Side-chain swaps in an antibody Fv modelled against virion associated protein

Target, virion associated protein: MLGIFMKRPVDQLDYDIDFSRWLADGDTIASATAAVQPPESMVSAAEVITQPETVKVWLVDGVSGKTASIIVTATTAQRRVKQVEFQLRVRD

Starting Fv, numbered sequentially along each chain: VH: EVQLVQSGAEVKKPGESLKISCKGSGYTFTDNFIGWVRQMPGKGLEWMGDIDPKKGDAYYSEKFKVQVTISADKSISTAYLQWSSLKASDTAMYYCARADIGGSLYFDYWGQGTLVTVSS VL: DIVMTQTPLSLSVTPGQPASISCRSSQSVVFWNGIIWLHWYLQKPGQSPQLLIYEASNRFEGVPDRFSGSGSGTDFTLKISRVEAEDVGVYYCMQSLEDPYTFGQGTKVEIK

The predicted pose of the binder on its target:
């Protein structure tokens, strides 16, 4: 788990996940997805952007006081898959 | 060794301002939140709010949101709790505590407390 | 707000005997990933609180193994297998899953 971060309900913020230490030499990220759990948090992953060694996730909304897990799954050009998770406390 | 050292006891009159401090040592101060907890005489513990000392963002329990200001000066590893106008009902012990942001936000280390007495 | 209710509020124990403290939350404090955001603190007379158990069952560093935590969902228990004089004080459960963080009312443990 990458830790817990804070977001105000009205914030629209990007969070970068760095996969460079895990990637094999010459490998790059080909695609990524983000899931938000549980749905009661009302946090949404508005956009997931891949770079060669990082994934950027744009997070929007959320109910003040609630906690969400953001689960990011990256697939590399060499077909390796890694999942990372961080948590988001929505606070006002 | 992680330590949180708070400023000394205060005796104040209603209407006076006050700023109490909590200095962290033995860890990288900006790696953890500092929370503030009130204990009224003979009562239990109440979470007041906390602060991210890296960004300076403070978060409050709704009960305390307009009553106090939480701040930090990361250059001296210190968090603050302040009132612009004290009331007799602010008489309490105030603790700072370090929250574990790598897990579930439990308070792992606590300051020794600052007793604030507000009386006419 | 998640209400935390402790029972009993006061407990008088013969030295060397076990003690058990219950904490009940008004909503589950088990997060989606199975981690329990329920913690126990001890406040000894004249001292600040200290962490005993985090995430329901994990003893914090330096806490004797006579302290144990258990439970899930909304019902949690702190047990002291053999109460010693140094265990006197007020025990609090706390949830950190939702803002505001909330504590139980406290359970005062004393030696009779």
């Amino acid at each position: 788990m990458l830790g817990i971060f804070m977001k105000r309900p009205v914030d629209q913020l990007d969070y970068d996940i760095d996969f460079s230490r895990w990637l094999a030499d010459g490998d790059t990220i080909a695609s990524a997805t983000a899931a938000v759990q549980p749905p009661e948090s009302m946090v949404s992953a508005a956009e997931v952007i891949t770079q060669p060694e990082t994934v950027k996730v744009w997070l929007v909304d959320g109910v003040s006081g609630k906690t969400a897990s953001i689960i990011v799954t990256a697939t590399t050009a060499q077909r390796r898959v890694k999942q990372v998770e961080f948590q988001l406390r929505v606070r006002d | 060794e992680v330590q949180l050292v708070q400023s000394g006891a205060e005796v104040k009159k209603p209407g006076e301002s006050l700023k109490i401090s909590c200095k962290g040592s033995g860890y990288t101060f900006t790696d953890n939140f500092i929370g503030w907890v009130r204990q009224m005489p003979g009562k239990g513990l109440e979470w007041m709010g906390d602060i991210d000392p890296k960004k300076g963002d403070a978060y409050y329990s709704e009960k305390f949101k307009v009553q106090v200001t939480i701040s930090a000066d990361k250059s001296i590893s210190t968090a603050y709790l302040q009132w612009s106008s004290l009331k007799a009902s602010d008489t309490a012990m105030y603790y700072c505590a370090r929250a574990d942001i790598g897990g579930s936000l439990y308070f792992d280390y606590w300051g020794q407390g600052t007793l604030v007495t507000v009386s006419s | 707000d998640i209400v935390m209710t402790q029972t009993p509020l006061s407990l008088s124990v013969t030295p060397g005997q076990p003690a058990s403290i219950s904490c009940r939350s008004s909503q589950s404090v088990v997060f989606w990933n199975g981690i329990i955001w329920l913690h126990w603190y001890l406040q000894k007379p004249g001292q600040s609180p200290q962490l005993l158990i985090y995430e329901a069952s994990n003893r914090f560093e330096g806490v004797p193994d006579r302290f144990s935590g258990s439970g899930s969902g909304t019902d949690f228990t702190l047990k002291i297998s053999r109460v010693e004089a140094e265990d006197v004080g007020v025990y609090y459960c706390m949830q950190s899953l939702e803002d505001p963080y909330t504590f139980g009312q406290g359970t005062k443990v004393e030696i009779k």

All structures and binding effects described here came from computational prediction, not from experiment.

In round 1, the binder carrying heavy-chain D50N/A58V/L105Y showed a large loss of predicted affinity compared with the starting design. Heavy-chain D50 had formed a salt bridge with target R91, A58 had grazed target R8, and L105 had rested against target I4. The variant could not be placed reliably, leaving the cause unresolved, and the starting Fv remained the working design.

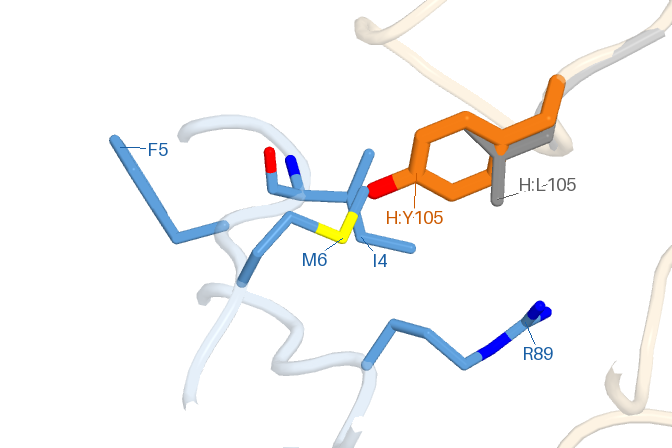
Heavy-chain L105Y, overlaid on the earlier pose near target I4, F5, M6 and R89, with the old side chain gray, the new orange and target residues blue. The close-ups each come from a single predicted structure, whose polar contacts are dashed; the description keeps to bonds found in a majority of the models.

In round 2, heavy-chain G102A with light-chain D99S was predicted to disfavor complex formation. Light-chain S99 kept the backbone hydrogen bond to target G65 but lost the salt bridges to target R89 and R91. Heavy-chain position 102 made only marginal contact either way, so the missing charge seemed the likelier cause, though it was not isolated.

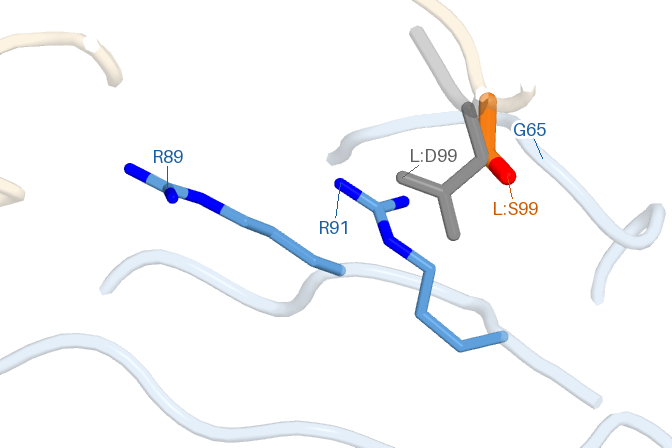
Light-chain D99S beside target G65, R89 and R91.

Round 3 introduced heavy-chain A99R. Relative to the working design, computed affinity was neither raised nor lowered. The alanine had made no stable contact, and the arginine brought positive charge near target R91 without evident penalty. The swap was not kept.

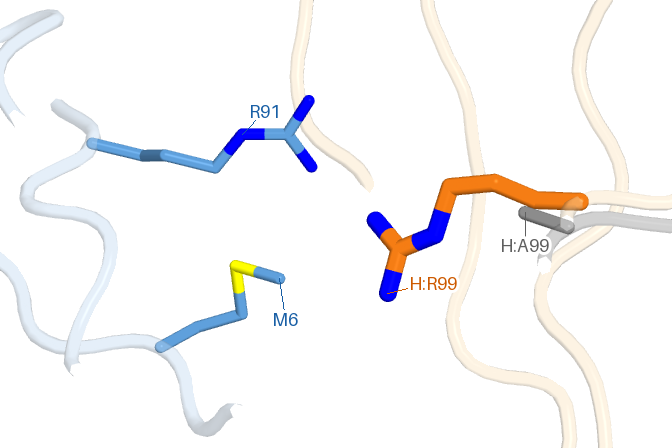
Heavy-chain A99R near target M6 and R91.

In round 4, heavy-chain L105F with light-chain W37D made the modelled interaction neither stronger nor weaker. Light-chain position 37 traded packing against target I4, T67 and Q87 for a salt bridge to target R89, while heavy-chain position 105 shifted from target I4 to M6. Gains and losses may have cancelled, and neither swap was retained.

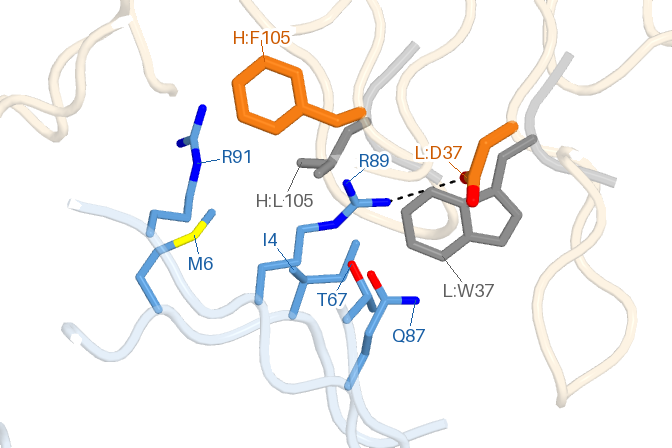
Light-chain W37D and heavy-chain L105F among target I4, M6, T67, Q87 and R89.

In round 5, the binder carrying heavy-chain F33Y/I101Q showed a gain in predicted affinity over the working design and replaced it. Heavy-chain Y33 still lay against target M6 and added a hydrogen bond to the target I4 backbone, while heavy-chain Q101 preserved its position's main-chain bond to that residue. The new hydroxyl plausibly helped by engaging an exposed strand backbone, but the swaps were not tested separately.

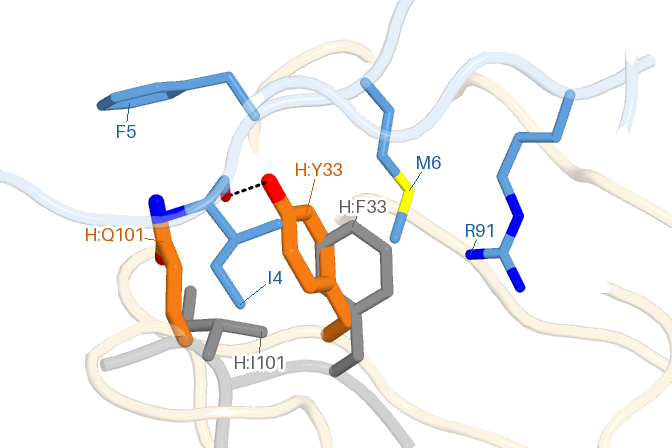
Heavy-chain F33Y/I101Q beside target I4, F5 and M6.

In round 6, light-chain F31H/S96K was predicted to strongly disfavor complex formation. Light-chain F31 had covered target P38, T67, A68, S69 and Q87, and the light-chain S96 backbone had bonded to target R89. No reliable pose emerged, so poorer packing by histidine and repulsion between lysine and arginine remained conjectures.

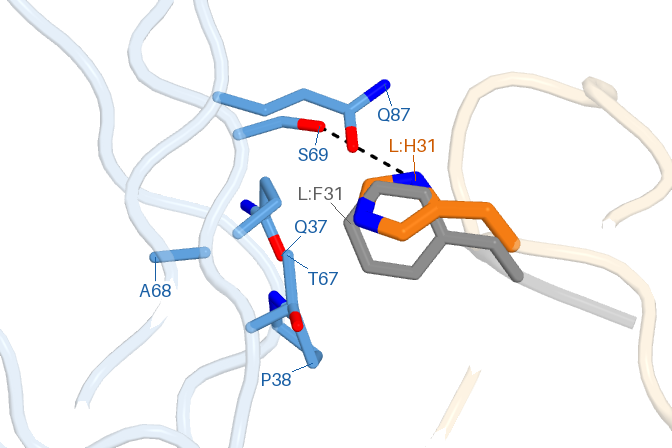
Light-chain F31H with target P38, T67, A68, S69 and Q87.

Round 7 introduced light-chain Y101E. Relative to the working design, computed affinity was raised, and the swap was carried forward. A hydrogen bond to target R91 became a salt bridge, suggesting that this basic patch preferred a carboxylate to a neutral hydroxyl.

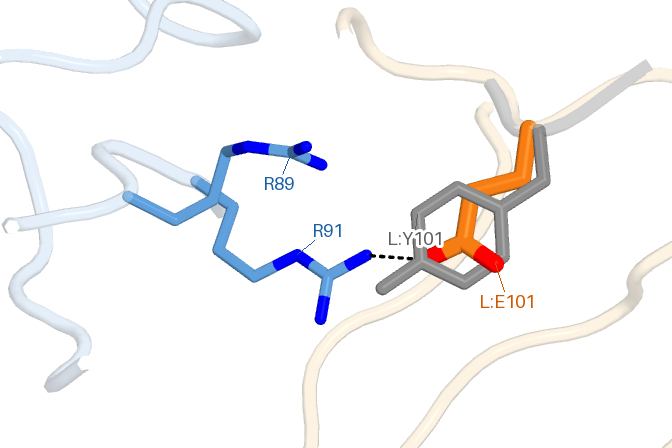
Light-chain Y101E beside target R89 and R91.

In round 8, heavy-chain L105F made the modelled interaction much weaker than the working design's. Leucine had touched both target I4 and M6, whereas phenylalanine touched only M6. Heavy-chain Y33 lost its hydrogen bond to target I4, although heavy-chain Q101 gained contacts there. The larger ring may have fitted poorly among these particular neighbors.

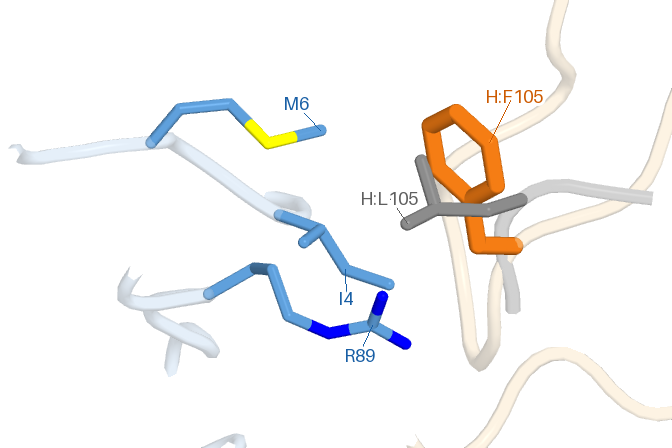
Heavy-chain L105F near target I4, M6 and R89.

In round 9, the binder carrying light-chain E101R showed a loss of predicted affinity in comparison to the working design. The salt bridge to target R91 gave way to two adjacent positive charges. With glutamate outperforming both tyrosine and arginine, charge complementarity was the simplest interpretation.

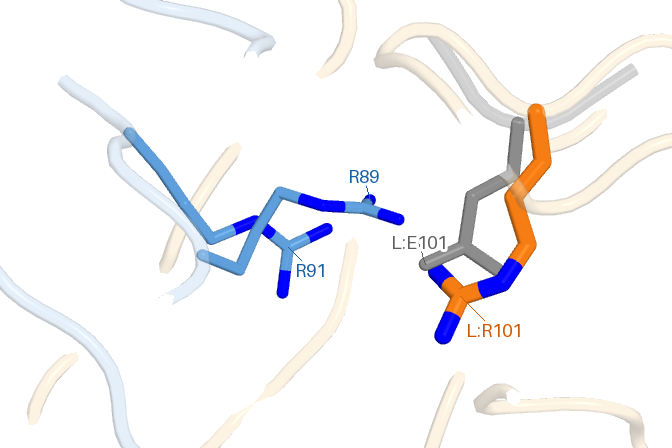
Light-chain E101R beside target R89 and R91.

In round 10, heavy-chain G56S/D100S/L105F was predicted to strongly disfavor complex formation. Both serines made little or no contact, like their predecessors, and heavy-chain F105 still reached target I4 and M6. Heavy-chain Y33 and Q101 lost hydrogen bonds to the target I4 backbone, but others formed to target M6 and Q87, so the contacts did not readily explain the drop.

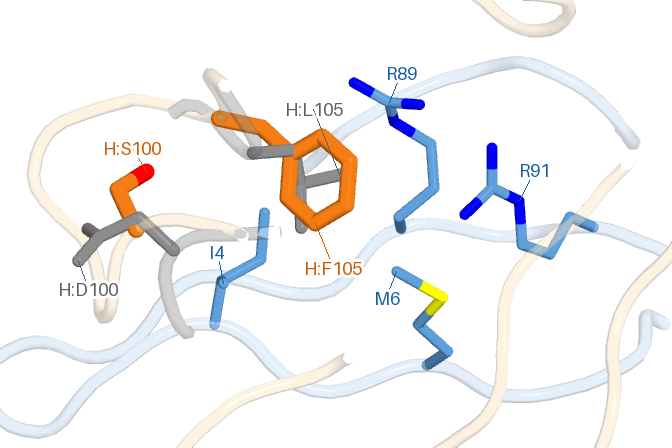
Heavy-chain D100S/L105F near target I4, M6, R89 and R91.

Round 11 combined heavy-chain A99R with light-chain S96A/E98D. Computed affinity was essentially unchanged, and the working design stood. Light-chain A96 kept the backbone bond to target R89, which needed no hydroxyl, and light-chain D98 kept the salt bridge to target K66. Heavy-chain R99 again approached target R91, whose salt bridge with heavy-chain D50 disappeared.

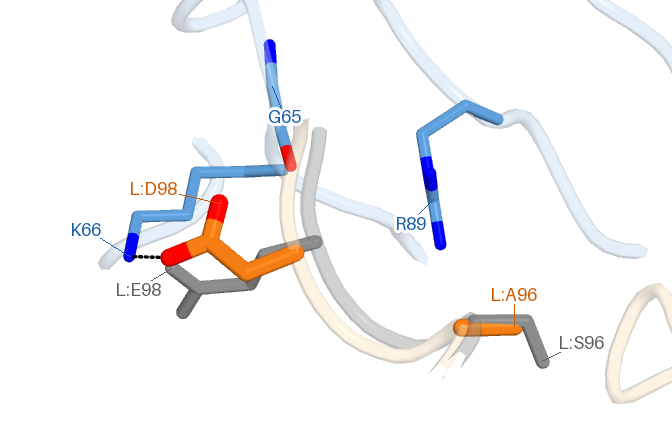
Light-chain S96A/E98D beside target G65, K66 and R89.

In round 12, heavy-chain L105F with light-chain S96A/E98D made the modelled interaction weaker. The light-chain swaps again preserved their contacts. Heavy-chain F105 reached target R89 as well as I4 and M6, but heavy-chain Y33 and Q101 lost hydrogen bonds to the target I4 backbone. Wider contact by the ring was apparently insufficient.

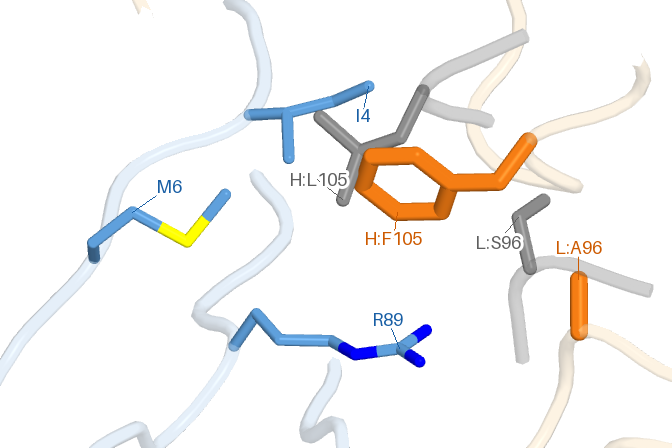
Heavy-chain L105F and light-chain S96A near target I4, M6 and R89.

In round 13, the binder carrying heavy-chain A99R/D100S/L105F showed a gain in predicted affinity and became the working design. Heavy-chain F105 met target I4, M6 and R89, heavy-chain R99 now lay against target I4 despite the nearby target R91, and heavy-chain S100 stayed peripheral. Heavy-chain Y33 gained contact with target F5 and moved its hydrogen bond from the target I4 backbone to that of M6. Each swap had appeared earlier in variants that brought no gain, suggesting that the benefit depended on their combination.

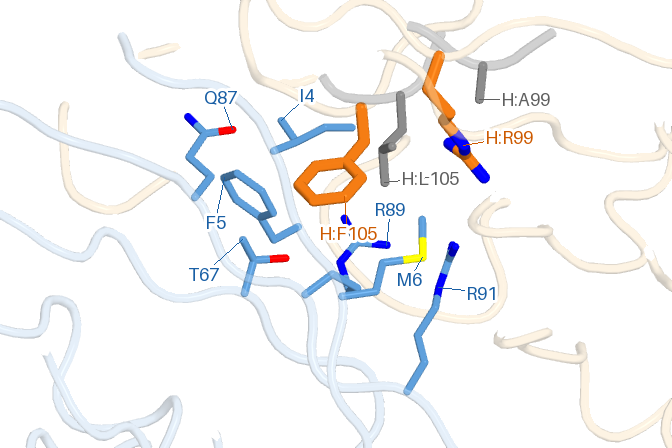
Heavy-chain A99R/L105F among target I4, F5, M6, R89 and R91.

In round 14, heavy-chain Q101N with light-chain F31H/W32Q was predicted to strongly disfavor complex formation. The shorter heavy-chain N101 lost the hydrogen bond to the target I4 backbone. Light-chain Q32 bonded to target Q37 but gave up target S69 and I71, while light-chain H31 gained contacts, including a bond to the target T67 backbone. The new polar contacts seemingly could not replace the lost reach and packing, though no swap was isolated.

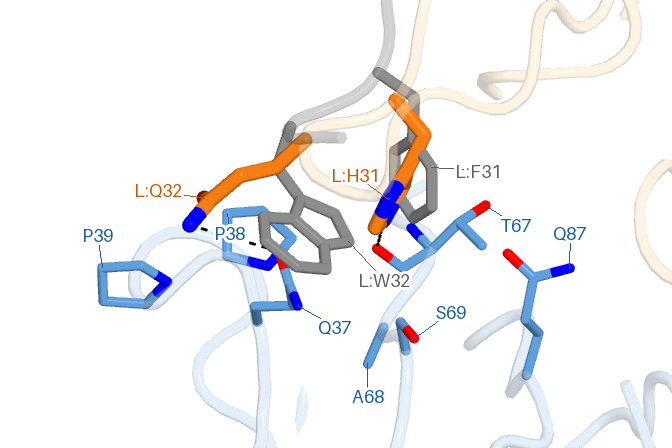
Light-chain F31H/W32Q near target Q37, P38, T67 and S69.

Round 15 introduced light-chain W32N/W37N/D99E. Relative to the working design, computed affinity was sharply lowered. Light-chain N32 retained only target P38, and light-chain N37 lost target T67 and Q87. Because light-chain E99 reproduced the aspartate's contacts, removal of the broad tryptophan surfaces was the more plausible cause.

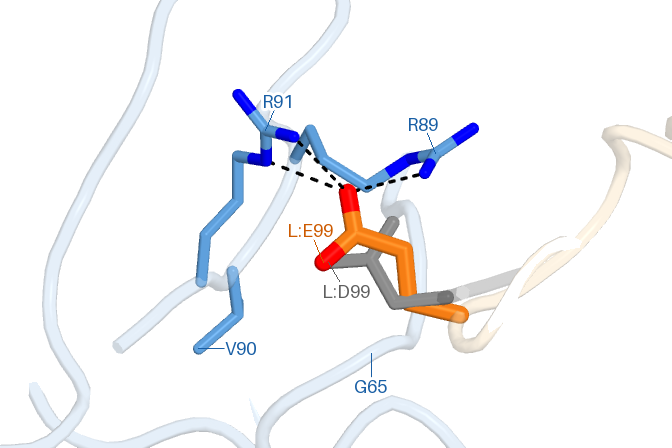
Light-chain D99E beside target G65, R89, V90 and R91.

In round 16, light-chain D99G made the modelled interaction much weaker than the working design's. The backbone bond to target G65 survived, but the salt bridges to target R89 and R91 vanished, as did that between heavy-chain D50 and target R91. Together with the earlier serine variant, this pointed to the importance of the carboxylate.

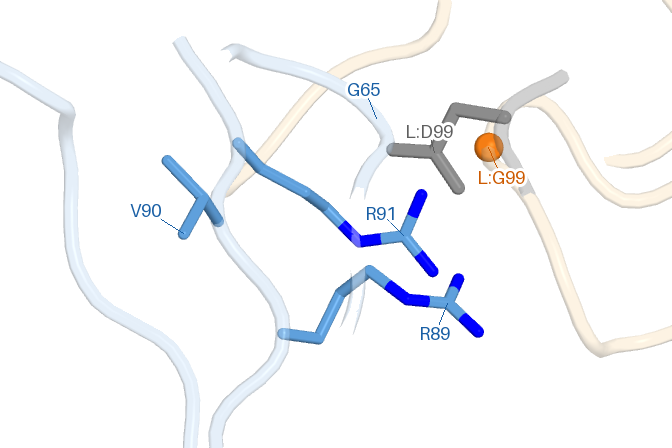
Light-chain D99G beside target G65, R89, V90 and R91.

The best design was that of round 13, predicted to bind far better than the starting Fv. It carried heavy-chain F33Y/A99R/D100S/I101Q/L105F and light-chain Y101E.

Final Fv: VH: EVQLVQSGAEVKKPGESLKISCKGSGYTFTDNYIGWVRQMPGKGLEWMGDIDPKKGDAYYSEKFKVQVTISADKSISTAYLQWSSLKASDTAMYYCARRSQGGSFYFDYWGQGTLVTVSS VL: DIVMTQTPLSLSVTPGQPASISCRSSQSVVFWNGIIWLHWYLQKPGQSPQLLIYEASNRFEGVPDRFSGSGSGTDFTLKISRVEAEDVGVYYCMQSLEDPETFGQGTKVEIK

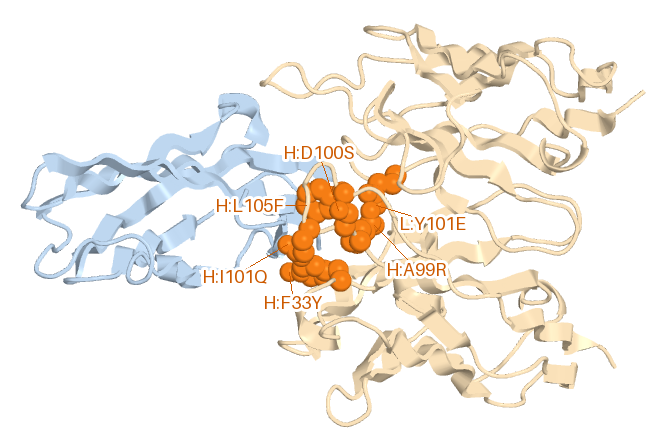
The final complex, with the target pale blue, the binder pale orange and side chains differing from the start as orange spheres.

Overall, the predictions favored acidic side chains facing target R89 and R91. Single swaps supported this at light-chain D99 and E101, and heavy-chain D50 joined the same network. Along target I4 to R8, they favored packing combined with hydrogen bonds to the target backbone, supplied by heavy-chain Y33, Y59 and Q101. Heavy-chain F105 was advantageous only alongside heavy-chain R99 and S100. Over target Q37, P38, T67, S69, I71 and Q87, the aromatic light-chain F31, W32 and W37 appeared preferable, although that evidence came from combined swaps and one variant tolerated light-chain D37. Light-chain S96A/E98D, which preserved existing contacts, also seemed tolerable. The predictions argued against neutralizing or reversing the acidic cluster, replacing several light-chain aromatics with smaller polar residues, and enlarging heavy-chain position 105 on its own.